Side-chain preferences of a minibinder against a bacterial nuclease

The target was a putative bacterial pre-16S rRNA nuclease. Its site combined a largely nonpolar helical face with a short strand and neighbouring loops, bordered by charged residues. All structures and binding effects described here were predicted by computer rather than measured.

Target sequence: MSERPSRIVALDVGDERIGVAVSDESRLIASPLTIIERKAGKAAEKILHLVNELGATTLVVGLPKNMDGSEGSQARKTREFAKQLAEGLSDLQIEFWDERLTTVTAHRILQETSSRKRRRMPVDAVSACVLLQSYLDALRRKHSD

Starting binder, with three helices and 63 residues: QSIFEALERRMEEFRPFYTEEEYQELQEEYEKLKKLKEGQGDEEAIRYLIYKLIILIYLFANN

Predicted structure:
Amino acid sequence: MSERPSRIVALDVGDERIGVAVSDESRLIASPLTIIERKAGKAAEKILHLVNELGATTLVVGLPKNMDGSEGSQARKTREFAKQLAEGLSDLQIEFWDERLTTVTAHRILQETSSRKRRRMPVDAVSACVLLQSYLDALRRKHSD
Amino acid sequence: QSIFEALERRMEEFRPFYTEEEYQELQEEYEKLKKLKEGQGDEEAIRYLIYKLIILIYLFANN
């Protein structure tokens, strides 16, 4: 049943939008997937649909800690949203991952390119991709021991 | 399959969607990454270049 790893989906959860990224089937490389607007009130439903369509069994959720490592109101909102997702799909493994600096890194990448196409990619999706790639890299390091 | 092989495969797959300037930028960043890795360079710089390449590969291919 689980002889091959499934894809991993990652979320950068904001108040207005959620950035979504997905790994390849070998869990080597992340790519940005989409953003989901929250104001329609169906964000959780859309995320669970995407997770199911992609065959993902692990969902990485960025946890926006303060720079000193403490959790404030944004981290609490993120955990509440993750609880809603977990209630919708019992076999889903949710992993929180430190997202300090992922937004800064995403902005830096977008600012350093001269391509006009940078205007077509929301920073939220780029942040989710950086988040997921850092998770994938950490996962690979554990297997190299 | 290494992350380097995966990066190369994606750059080749999406080559028709890149401008010459975009492809040149990708090649320059990839060469920097290879040199840092071969020289056992700064791990933070290596991680940053991996993130940058992954994003730019997809960004430049997006119409």

Each mutant of the binder was compared with the baseline, the best design up to that point, and its mutations were kept only if it improved on that design.

The first mutant, I3Y+L7S, altered two first-helix residues that rested on target I29. It was predicted to bind far more weakly. Y3 hydrogen-bonded to target D137 and R140, but S7 only grazed I29, suggesting that the polar contacts did not repay the lost hydrophobic cover.

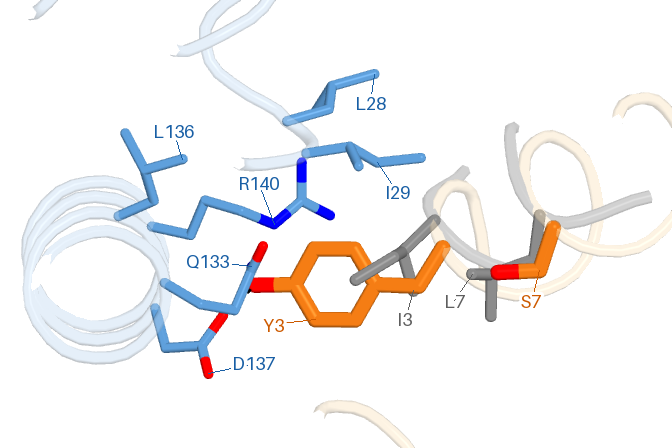
I3Y+L7S near target I29, D137 and R140, with old side chains gray, new ones orange and target residues blue. Only one of the repeated predictions is pictured each time, with dashes for its possible hydrogen bonds; the discussion ignores those that don't recur across predictions.

E22D+N62Q shortened a second-helix glutamate that hydrogen-bonded to target S115 and paired with K117, and lengthened a tail residue that brushed K117 and R120. Predicted binding was essentially unchanged. D22 lost the hydrogen bond but kept the salt bridge, which may have sufficed, while Q62 remained peripheral.

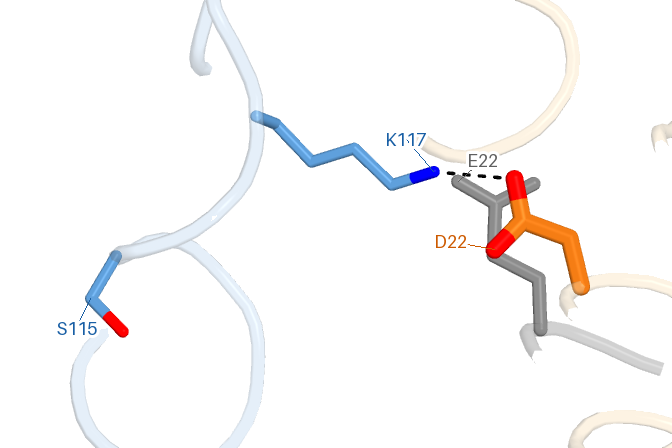
E22D beside target S115 and K117.

In I3A+F60L, the original residues lay against target I29 and S115, respectively, and F60 also made a backbone hydrogen bond to K117. The modelled interface deteriorated. Neither smaller side chain held a firm contact, so reduced packing at either end of the site could have been responsible.

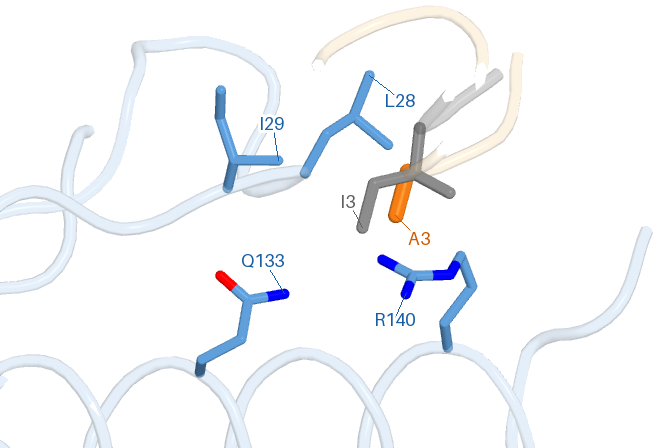
I3A near target L28 and I29.

S2E+F60Y replaced a serine that skimmed target L28 and added a hydroxyl to the ring beside S115. The pair was expected to reduce affinity. E2 settled against L28 and Y60 preserved the contacts of phenylalanine, leaving no evident explanation at the interface.

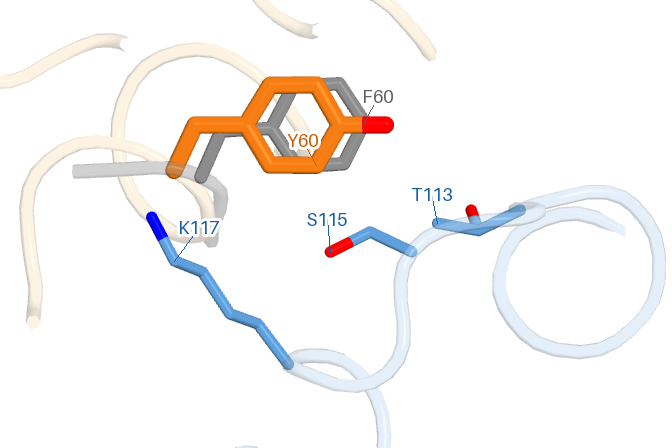
F60Y beside target T113, S115 and K117.

I50L+F60L combined the leucine substitution beside target S115 with a change at a third-helix position in faint contact with Q133. Expected affinity stayed about level. Both leucines made only marginal contacts, but binder L59 gained one with target T113 while losing R118. The ring at position 60 therefore seemed dispensable in this setting.

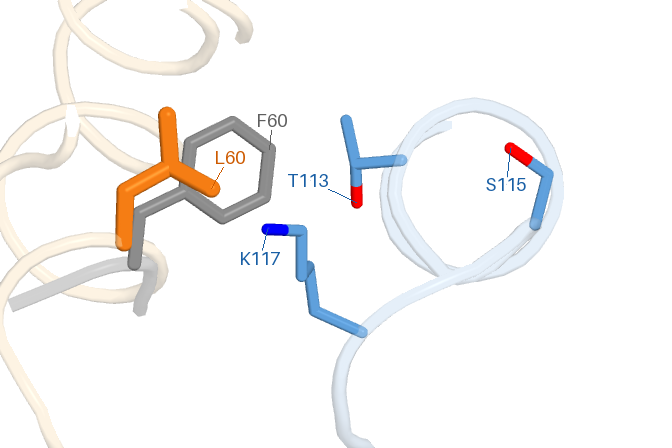
F60L near target T113, S115 and K117.

I3G+E25V removed the side chain lying on target I29 and replaced a second-helix glutamate hydrogen-bonded to T113. These mutations were predicted to diminish binding. G3 scarcely reached I29 and V25 had no lasting partner. Either loss could have mattered, as could glycine's poor helix propensity.

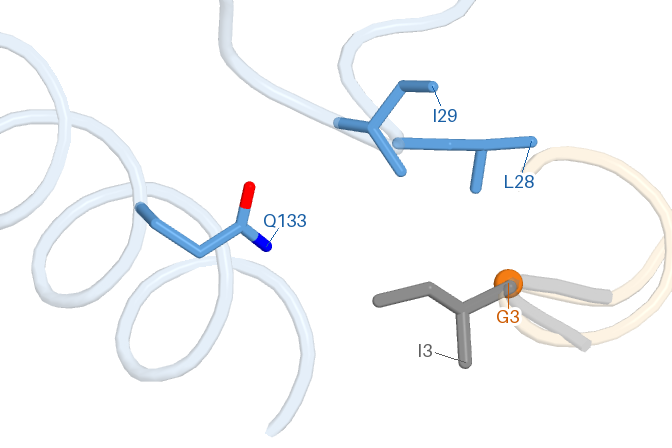
I3G near target L28 and I29.

E22D+I55Q shortened the partner of target S115 and K117 again, and changed a third-helix isoleucine seated among I109, V126 and C129. The modelled interface deteriorated sharply. Q55 kept those neighbours and added M121, placing a polar amide in nonpolar surroundings. Because E22D had been tolerated in another pairing, the cost of burying this amide was the likelier cause.

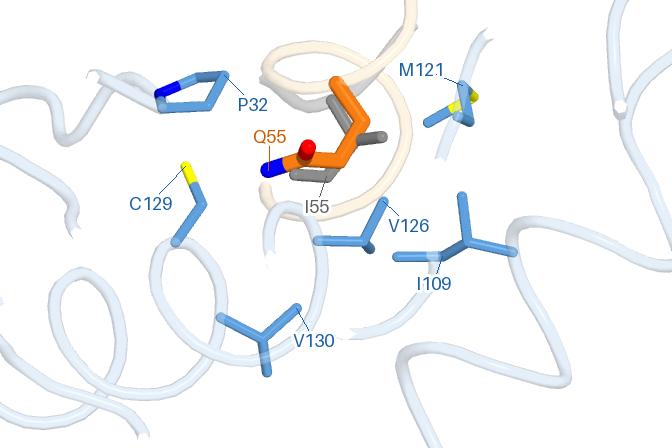
I55Q among target I109, M121, V126 and C129.

S2A+Y58R changed the serine at the edge of target L28 and a tyrosine lying against P32 and M121. The predicted stability of the complex hardly moved. A2 made no persistent contact, while R58 lay along target S31 and P32, where its aliphatic stem perhaps substituted for the ring.

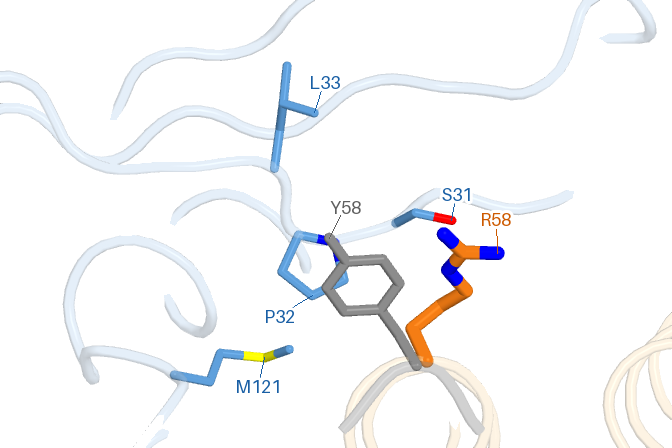
Y58R near target S31, P32 and M121.

In S2W+Y51N, the serine near target L28 was enlarged, and the tyrosine covering V130, Q133 and S134 was made smaller. This mutant was predicted to bind more weakly. W2 reached target L28 and R140, but N51 made only glancing contacts and binder L7 left target I29. Lost packing was plausible, although neither mutation could be singled out.

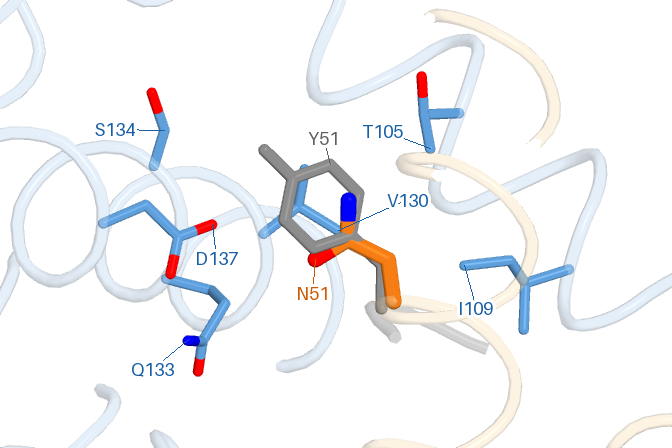
Y51N near target V130, Q133 and S134.

R47E+F60D reversed a positive charge close to target R141 and replaced the ring beside S115 with an acid. The combination was predicted to destabilize the complex. E47 formed a salt bridge with target R141, and D60 with R116 and R118, but binder E22 lost its hold on S115 and K117. The new, probably exposed ion pairs apparently failed to compensate.

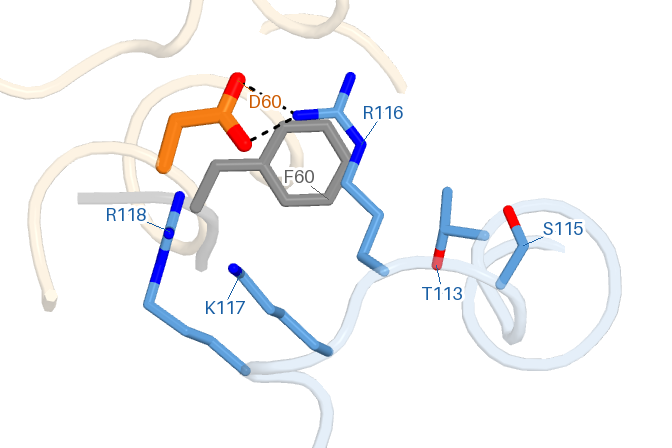
F60D near target S115, R116, K117 and R118.

E22W+F60K replaced two residues that both engaged target S115 and K117. It was expected to reduce affinity. W22 found no stable partner and K60 only brushed target R118. Trading a salt bridge for an added positive charge probably suited this basic segment poorly.

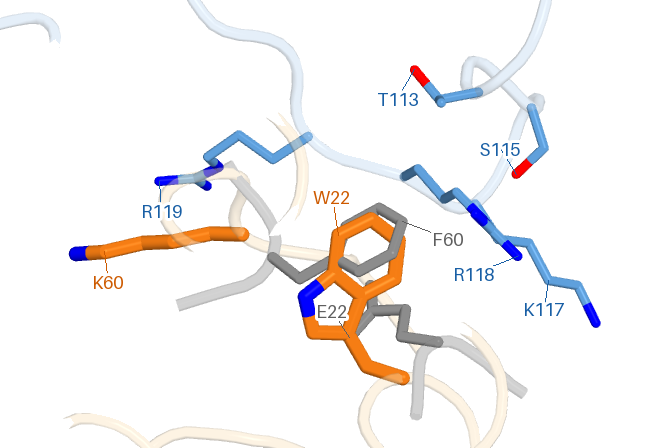
E22W+F60K near target S115, K117 and R118.

F14N+N62Q changed a first-helix residue with no regular target contact and the tail residue near target K117 and R120. The pair was predicted to boost binding and became the baseline. N14 stayed out of contact, Q62 made a backbone hydrogen bond to target K117, and binder R10 paired with target D24, although binder I3 and L7 no longer rested on I29. N62Q had brought no gain alongside E22D, so F14N may have helped indirectly by shifting the first helix, but it was never tested alone.

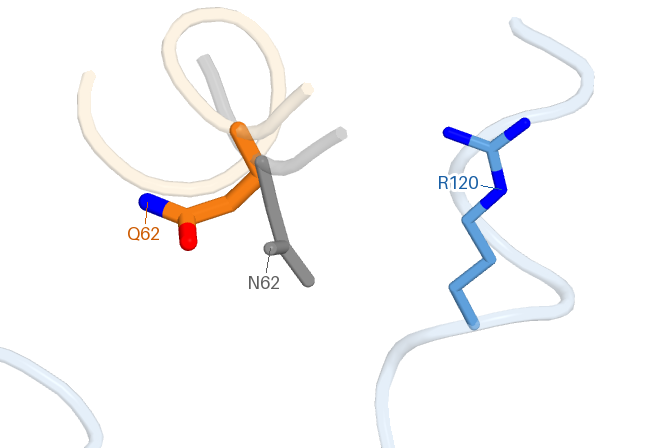
N62Q near target R120.

I54V+L59M altered third-helix residues lying against target I29 and Q133, and against K117, R118 and M121, respectively. The mutant was predicted to bind more tightly, and both mutations joined the baseline. V54 retained its partners, and M59 added target T113 to its own. Binder L7 returned to target I29, while I3 met R140 and I50 met Q133. A smaller residue and a more flexible one may together have let the helices seat more closely.

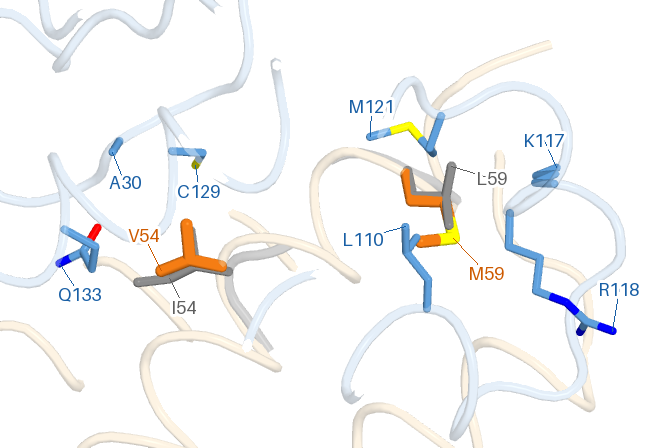
I54V+L59M near target K117, R118, M121 and Q133.

K52E+L56T changed a lysine that lay on target I109 and paired with E112, and a leucine resting on T113. The modelled interface deteriorated. E52 now faced the like charge of E112, T56 lost contact, and the bonds from binder R10 and E22 to target D24 and S115 disappeared. Repulsion and lost packing probably both contributed.

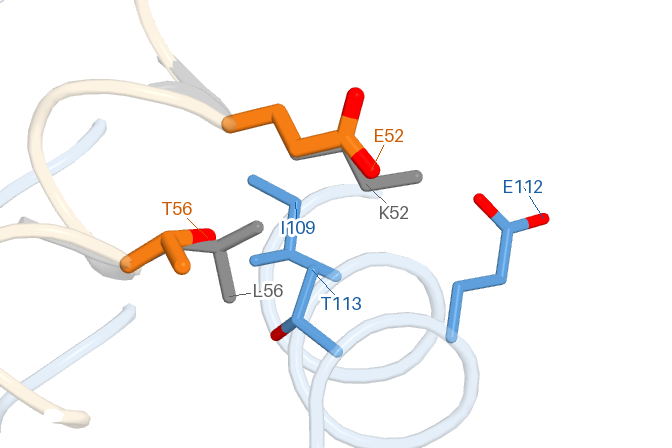
K52E+L56T beside target I109, E112 and T113.

Y51D+N63Q replaced the tyrosine over target V130, Q133 and S134 and the terminal residue that grazed R120. Little change in affinity was predicted. D51 gave up the packing and sat near the like charge of target D137, while Q63 made a backbone hydrogen bond to R120. That bond may have offset a loss, or the tyrosine may have mattered less than its contacts implied.

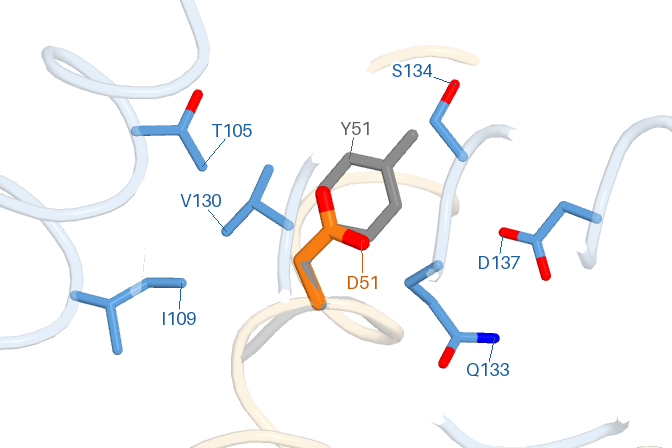
Y51D near target V130, Q133, S134 and D137.

E43Q+F60E neutralized a residue at the fringe of target R141 and put an acid in place of the ring beside S115. This was predicted to diminish binding. Q43 lost contact, and E60 kept only the backbone bond to target K117. Binder E22 also let go of S115, suggesting a loosening around that loop.

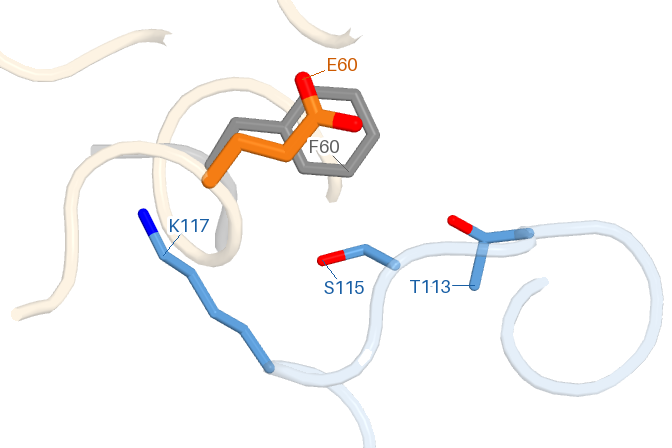
F60E near target T113, S115 and K117.

The best design overall carried F14N+I54V+L59M+N62Q. It was predicted to bind far more tightly than the starting binder, and its interface was modelled with confidence.

Final sequence: QSIFEALERRMEENRPFYTEEEYQELQEEYEKLKKLKEGQGDEEAIRYLIYKLVILIYMFAQN

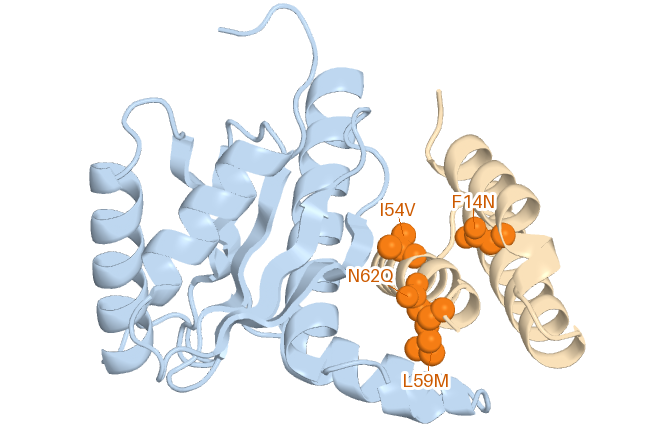
The final complex, with the target pale blue, the binder pale orange and side chains that differ from the start shown as orange spheres.

With the caveat that mutations were tested only in pairs, the predictions favored an interface carried by the binder's third helix. It wanted a hydrophobic residue at position 55 against target I109, V126 and C129, with compact V54 and flexible M59 nearby. Binder Y48 spanned target T105, R108, I109 and E112 but was never varied, whereas positions 51 and 58 accepted charged replacements in some pairings. Nonpolar residues at binder positions 3 and 7 were favored near target I29.

Around this core, the favored design paired binder K52 with target E112, an acid at position 22 with K117, and R10 with D24. Binder E25 and L56 engaged target T113, Q62 bonded to K117, and phenylalanine remained the safest choice at position 60. The predictions argued against a polar residue at 55, an acid at 52, any charge at 60 and stripping the first helix of its hydrophobic contacts, and new salt bridges alone did not ensure a gain.